# Tuning a nanobody against a Streptomyces SH3 domain-containing protein

The starting design is a 125-residue nanobody that sits against an SH3 domain-containing protein from Streptomyces, mainly through its CDR3 loop.

Target: MLSAKIRRSAAWGGVVATLTGAWVLGGAGTANAAGFHTANVQVNVRTGPSTSHRIIQVLPARSVVNIVCQTEGERVTGTYGTSAIWDKLSNNGFVSDTNVNTGSDGYIPGSPRCSGSPS

Starting design: QVQLQESGGGLVQPGGSLRLSCAASGLTSSINVMGWFRQAPGKEREFVAMITRSGANTDYADSVKGRFTISRDNGKNTVYLQMDSLKPEDTAVYYCAAAFGEVSPEDMGRSVDSWGQGTQVTVSS

Predicted complex (target, then binder):
């Protein structure tokens, strides 16, 4: 029986099911290719994962972003629907996942969560 | 900048129909959601209907469900509000609204980034 471990569904290591040695696992693969197009509209980049956080940048339509981690925030409706998932970018700004074409309805497989972990 | 221009308002008898249009111009690539609000004399502005850029997601105030239909032209920045079975309580100034990023379902008005100047709809015998 081929398991999800052999599919490498996790973007971080997972070869041995434990993440205690994450630096050793060298999670080659999807994390390195985490560039995603934003929606075909301008997209707000905010200081945090809600509409009450200030907009610090507005990205052009179909910008490419690197998502360093994802977190739960305010549930909002955007281009791709309604979600409480927010994506932290490499510039430390946050975008609503409803405006990023990740190919996934939920969290991106293998992308770390932002809570409690440096990313 | 985004500018919104409403048209199609007017005077109509109860039970009649009107179709409002709102054309967006300027930096329209920033618009993710468009919709309609209305304000009757002495009342607060209230949500009427919204539609997402894809057209796949719509929402309506309970007071207009089944009578009003919001739609959007493919590839254009124009939305329409078809208003059927009009009642005197539908009398109001109707405002087109645009949201650039994401909207909070709990407070649609707070999410609006640009407003039109409004068009009057009057329903009376």
């Amino acid at each position: 029986m081929l398991s999800a471990k052999i599919r490498r569904s996790a973007a971080w290591g997972g070869v041995v099911a434990t993440l205690t040695g994450a630096w050793v696992l060298g999670g080659a693969g999807t994390a390195n290719a985490a560039g995603f197009h934003t929606a075909n509209v301008q997209v707000n980049v905010r200081t945090g994962p809600s509409t009450s956080h200030r907009i610090i940048q507005v990205l052009p339509a179909r910008s490419v972003v690197n998502i360093v981690c994802q977190t739960e925030g305010e549930r909002v409706t955007g281009t791709y629907g309604t979600s409480a998932i927010w994506d932290k970018l490499s510039n430390n700004g946050f975008v609503s996942d409803t405006n990023v074409n990740t190919g996934s309805d939920g969290y991106i497989p293998g992308s770390p969560r932002c809570s409690g972990s440096p990313s | 900048q985004v500018q919104l221009q409403e048209s199609g308002g007017g005077l109509v008898q109860p039970g009649g129909s009107l179709r409002l249009s709102c054309a967006a111009s300027g930096l329209t690539s920033s618009i993710n959601v468009m919709g309609w609000f209305r304000q009757a004399p002495g009342k607060e502005r209230e949500f009427v209907a919204m539609i997402t850029r894809s057209g796949a997601n719509t929402d309506y105030a309970d007071s207009v469900k089944g009578r009003f239909t919001i739609s959007r032209d493919n590839g254009k920045n124009t939305v329409y509000l078809q208003m059927d079975s009009l009642k005197p309580e539908d009398t109001a100034v109707y405002y087109c609204a645009a949201a650039f990023g994401e909207v909070s379902p709990e407070d649609m008005g707070r999410s609006v980034d640009s407003w039109g100047q409004g068009t009057q709809v009057t329903v009376s015998s």

All structures and binding outcomes here are computed, not measured. Residues are numbered sequentially along each chain, not by an antibody scheme.

In CDR3, E102 forms a salt bridge with target R46 and rests against target V76, W86 and S96. Binder V103 pairs backbones with target T77, while binder S104 and R110 both engage target E74. From CDR1 and CDR2, N32 and R53 lean on target V41. This design is our first lead, and every mutation is in the binder.

## 1. S29Y

Q: S29 in CDR1 only grazes target V41 and Q42. Is predicted binding lower or higher after S29Y?

A: Neither; essentially the same. Tyrosine grazes the same pair, so its ring apparently finds nothing to settle against.

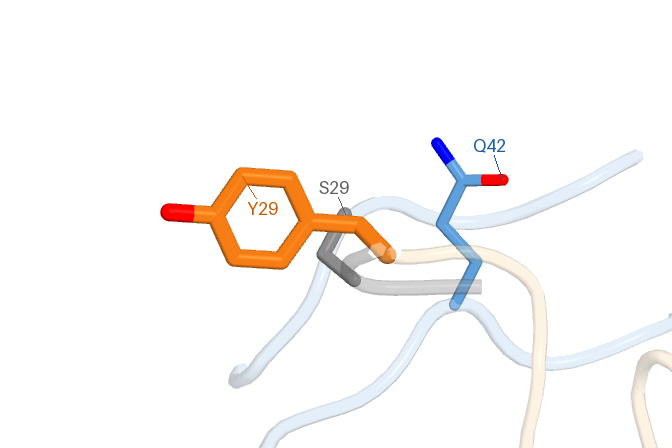
S29Y beside target Q42, with the old side chain gray, the new one orange and the target blue. Dashes in these pictures mark polar contacts in a single prediction; only those that persist from model to model count as bonds in the text.

## 2. E102T

Q: E102 pairs with target R46, contacts V76, W86 and S96, and hydrogen-bonds to N99. Does E102T strengthen the predicted hold?

A: No, it gets far weaker. No reliable pose emerges. Threonine, short and neutral, probably cannot replace the salt bridge.

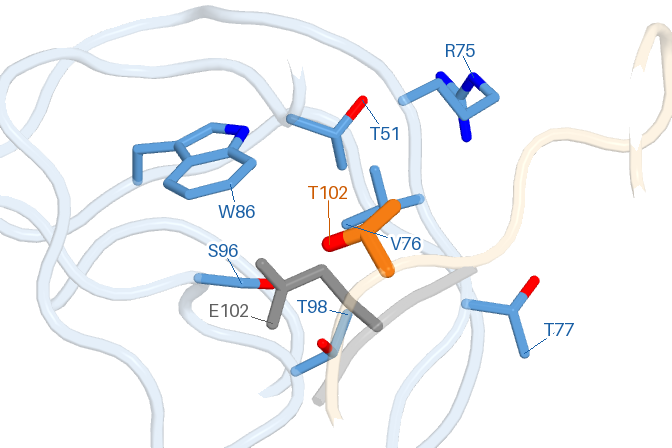
E102T laid onto the earlier design's pose, near target V76, W86 and S96.

## 3. G101Q

Q: G101 in CDR3 brushes target N44, T77, G78 and N99. Would G101Q be a step backward?

A: Yes, predicted binding worsens greatly. The variant cannot be placed with confidence, which suggests too little room for a long side chain.

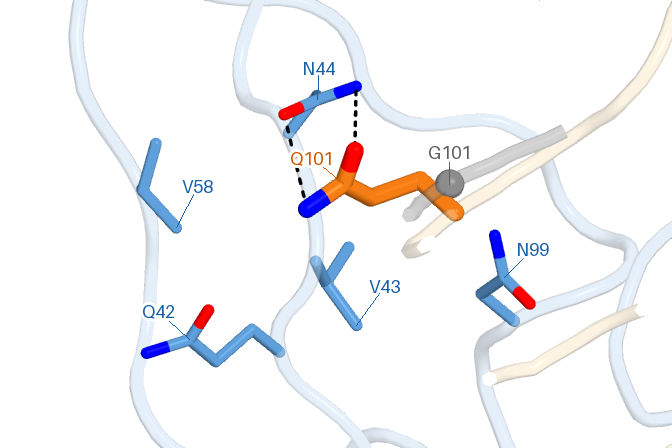
G101Q among target Q42, V43, N44 and N99.

## 4. E102Y

Q: Return to E102, which spans target R46, V76 and W86. Is predicted binding lower or higher after E102Y?

A: Much lower, with no dependable pose. A large neutral residue fares like a small one, suggesting that glutamate's charge and shape matter.

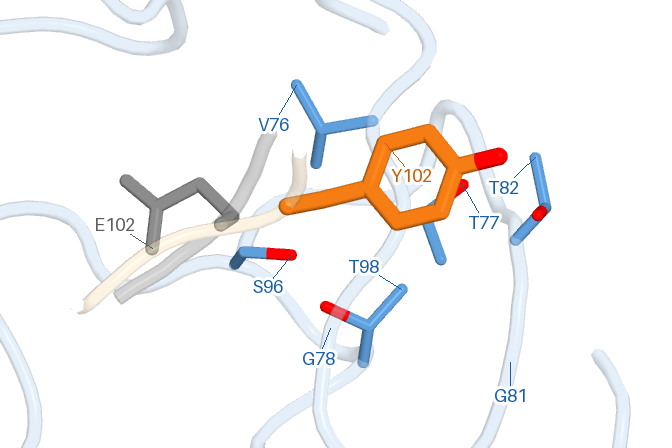
E102Y laid onto the earlier design's pose, near target V76, T77 and S96.

## 5. P105V

Q: P105 in CDR3 rests on target V76. Does P105V strengthen the hold?

A: Yes, it strengthens predicted binding, and this variant becomes the current lead. V105 lies against target R75 and V76 and forms a backbone-to-backbone hydrogen bond with R75. Proline lacks an amide hydrogen to donate, so supplying one probably helps.

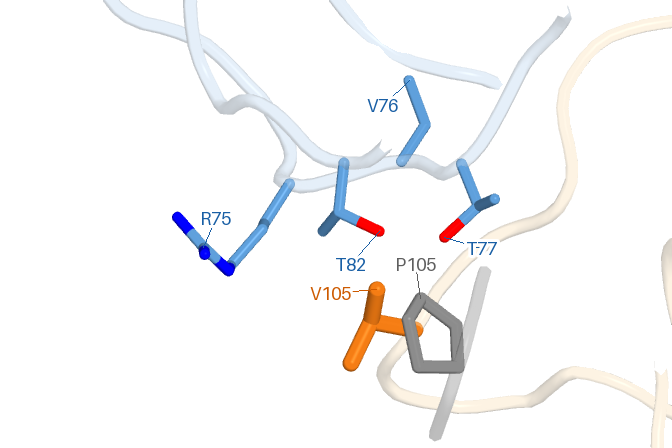
P105V beside target R75 and V76.

## 6. N32Q+E102H

Q: N32 contacts target V41 and hydrogen-bonds to T79 and N99, while binder E102 holds target R46. Would N32Q+E102H be a step backward?

A: Yes, predicted binding worsens sharply, and the pose becomes uncertain. Losing glutamate is the likely cause given the earlier variants, though the two effects are not separated here.

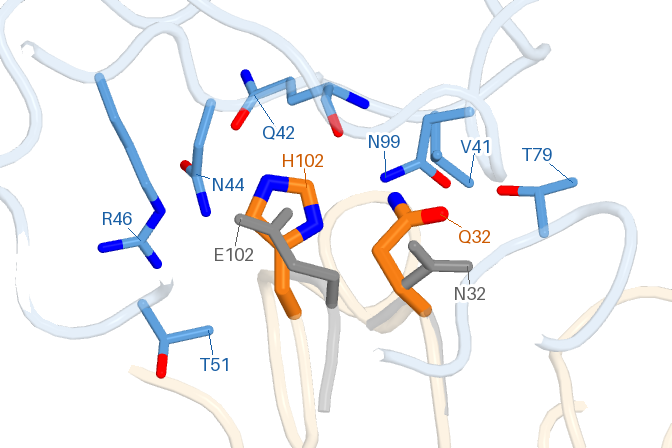
N32Q+E102H laid onto the earlier design's pose, near target V41, R46, T79 and N99.

## 7. N32T+G101S

Q: N32 meets target V41, T79 and N99, and binder G101 skims target N44. Is predicted binding lower or higher after N32T+G101S?

A: Neither; essentially the same, so the current lead stays. T32 trades those partners for target G78. Binder S101 fits against target V43 and N44, hydrogen-bonding to N99 and the N44 backbone. Gains and losses may cancel.

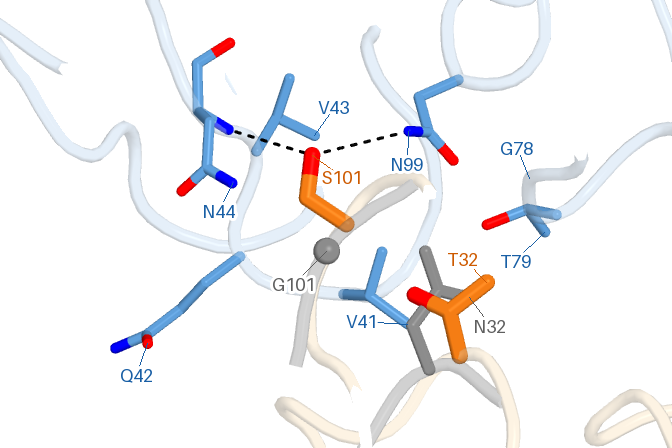
N32T+G101S with target V43, N44, G78 and N99.

## 8. S29F

Q: S29 has no lasting target contact in the current lead. Does S29F strengthen the hold?

A: No, predicted binding stays roughly where it was. Phenylalanine finds no partner either, suggesting a peripheral position.

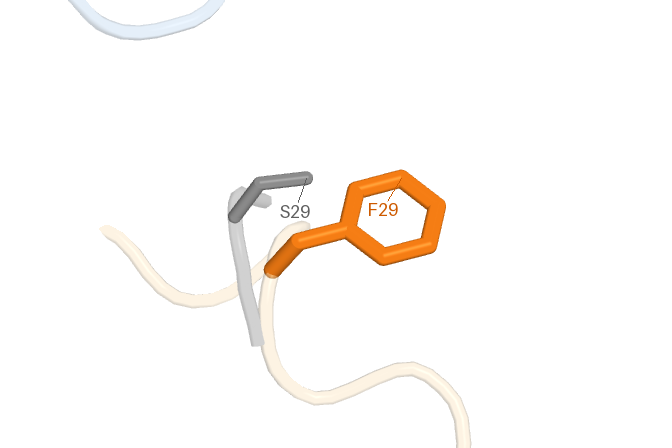
S29F, with no target residue close enough to draw.

## 9. S104T

Q: S104 in CDR3 hydrogen-bonds to target E74. Would S104T be a step backward?

A: Yes, predicted binding worsens greatly. Yet threonine keeps that bond, presses against E74 and adds a bond to target T51. These contacts do not explain the loss; perhaps the branched side chain strains the loop.

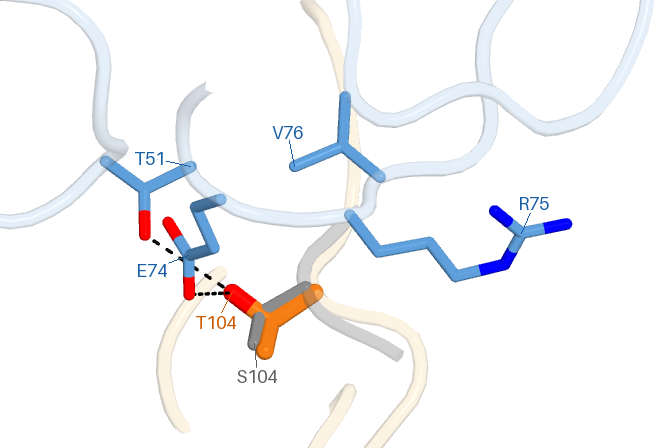
S104T beside target T51 and E74.

## 10. N32W

Q: N32 touches target V41 and bonds to T79 and N99. Is predicted binding lower or higher after N32W?

A: Lower. Tryptophan lies against target V41, T77 and G78 but makes neither hydrogen bond. The added surface apparently does not make up for them.

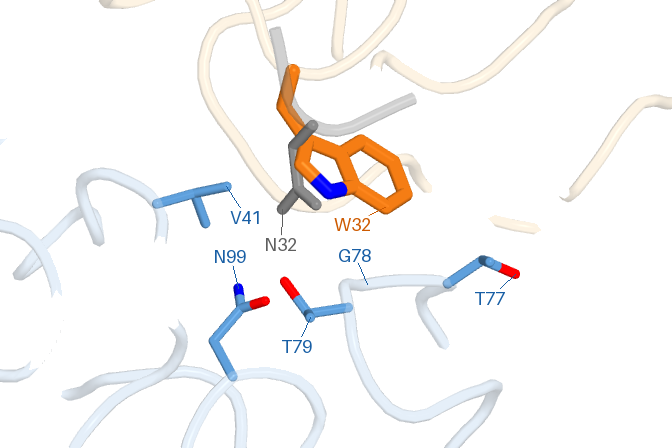
N32W among target V41, T77, G78, T79 and N99.

## 11. S54D

Q: S54 in CDR2 just reaches target T79. Does S54D strengthen the hold?

A: No, predicted binding stays about level. Aspartate makes the same glancing contact and may be too short to find another.

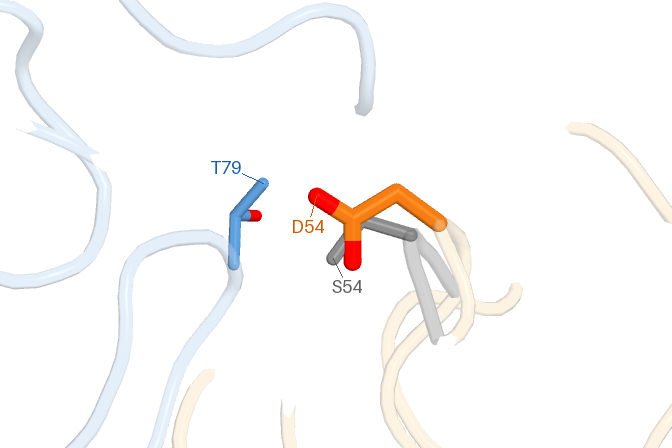
S54D beside target T79.

## 12. S30R

Q: S30 in CDR1 lightly touches target Q42. Would S30R be a step backward?

A: No, it is a predicted step forward and joins the current lead. Arginine lies along target Q42 and V58 and hydrogen-bonds to N44, so its length and polar tip probably both help. The backbone of binder G101 also gains a bond to target N99.

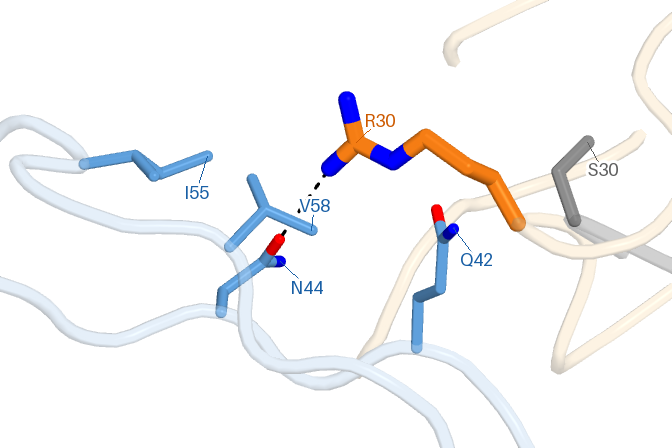
S30R with target Q42, N44 and V58.

## 13. G109K+V112F

Q: Neither G109 nor V112 in CDR3 keeps contact with the target. Is predicted binding lower or higher after G109K+V112F?

A: Higher, and both enter the current lead. Neither new residue steadily touches the target. Binder N32 swaps its bonds with target T79 and N99 for one to the Q42 backbone, and binder G101 loses its bond to target N99. The contacts leave the gain unexplained. The loop may be reshaped, but neither mutation can be credited alone.

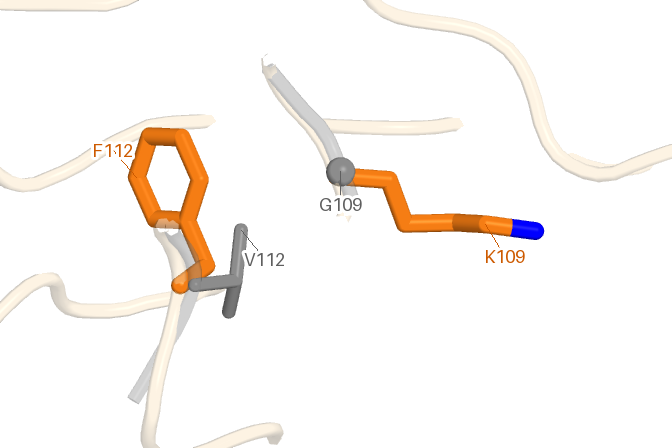
G109K+V112F, with no target residue close enough to draw.

## 14. S104Y

Q: S104 still hydrogen-bonds to target E74. Does S104Y strengthen the hold?

A: No, predicted binding gets far weaker, and no convincing pose remains. Together with threonine, this suggests a position with little tolerance for anything larger than serine.

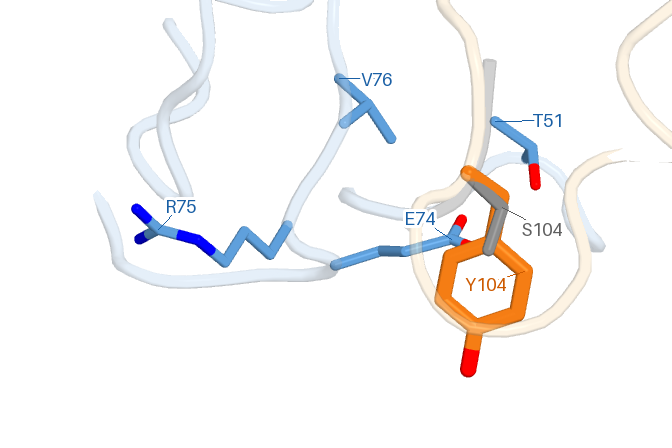
S104Y near target T51, E74, R75 and V76.

## 15. N57T+M108W

Q: N57 in CDR2 bonds to the backbone of target T79, while M108 in CDR3 has no regular target partner. Would N57T+M108W be a step backward?

A: Yes, predicted binding worsens. T57 gives up the bond and rests on target G81, and binder W108 finds no partner. Binder N32 shifts from target Q42 back to T79 and N99. The bond lost at position 57 may matter, but either mutation could be responsible.

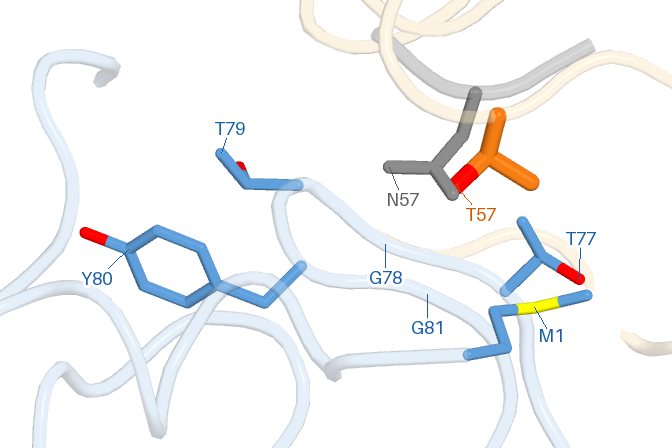
N57T near target T79, Y80 and G81.

## 16. V105D

Q: V105 lies against target R75 and V76 and pairs backbones with R75. Is predicted binding lower or higher after V105D?

A: Much lower. Aspartate keeps the backbone bond and adds a salt bridge to target R75, but leaves V76. Binder E106 now sits near the like charge of target E74, and binder N32 and N57 lose their bonds to the target backbone, though N32 regains target N99. Lost nonpolar contact and repulsion probably outweigh the new bridge.

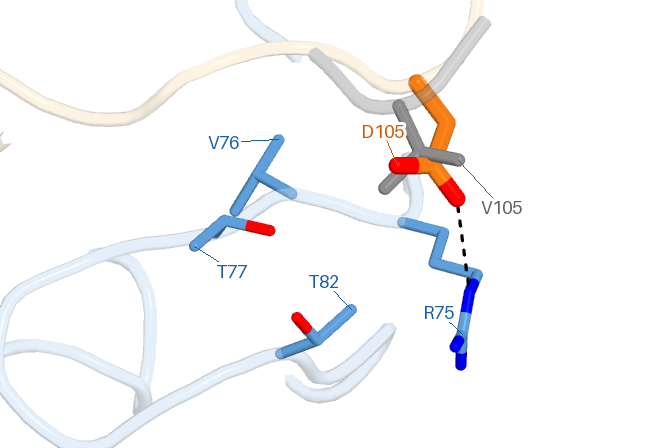
V105D beside target R75 and V76.

## 17. S54E

Q: S54 still only skims target T79. Does S54E strengthen the hold?

A: Yes, it strengthens predicted binding, and this variant becomes the current lead. Glutamate settles against target N40 and V41, while binder R53 leaves V41. Aspartate made little difference, albeit in an earlier lead, so reach seems a likelier reason than charge alone.

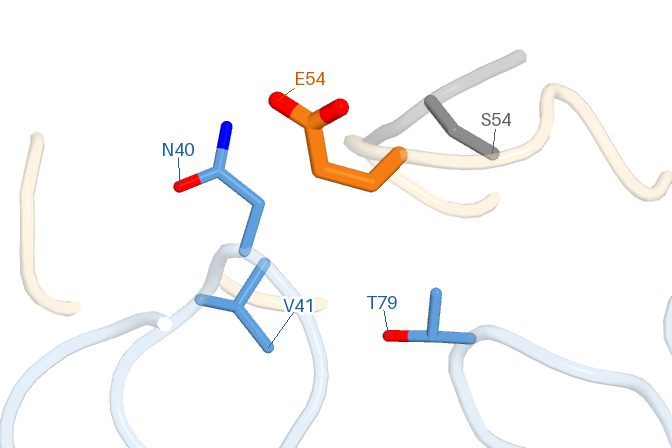
S54E with target N40, V41 and T79.

## What this target wants

The best design carries S30R+S54E+P105V+G109K+V112F. It is predicted to bind far better than the start, with a confidently modelled interface.

Final design: QVQLQESGGGLVQPGGSLRLSCAASGLTSRINVMGWFRQAPGKEREFVAMITREGANTDYADSVKGRFTISRDNGKNTVYLQMDSLKPEDTAVYYCAAAFGEVSVEDMKRSFDSWGQGTQVTVSS

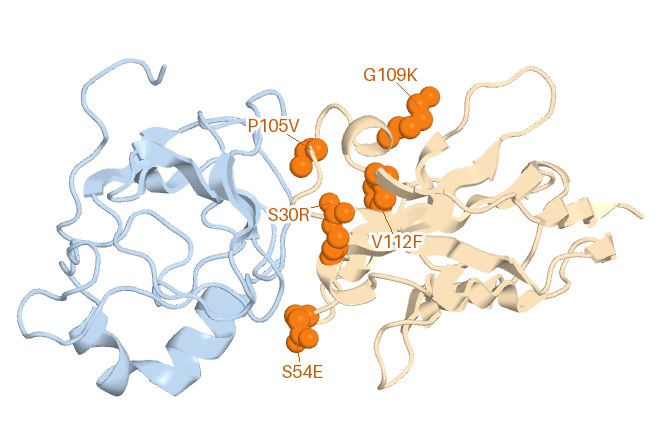
The final complex, with the target pale blue, the binder pale orange and the mutated side chains as orange spheres.

The predictions favor an interface carried by CDR3: glutamate at 102 facing target R46, a small serine at 104 facing target E74, and a nonpolar valine at 105 against target V76. The backbones of binder V103 and V105 pair with target T77 and R75. Binder R110, never varied, also holds target T51 and E74.

Around that core, they favor long side chains: arginine at 30 reaching target Q42 and N44, and glutamate at 54 reaching target N40 and V41. Asparagines at 32 and 57 supply hydrogen bonds to the target backbone. Binder K109 and F112 are supported only as a pair, and aromatic rings at 29 add nothing evident.

They argue against replacing binder E102, enlarging S104, or placing glutamine at 101, tryptophan at 32 or aspartate at 105. An extra hydrogen bond or salt bridge can accompany much weaker predicted binding, so judge each mutation by the whole interface.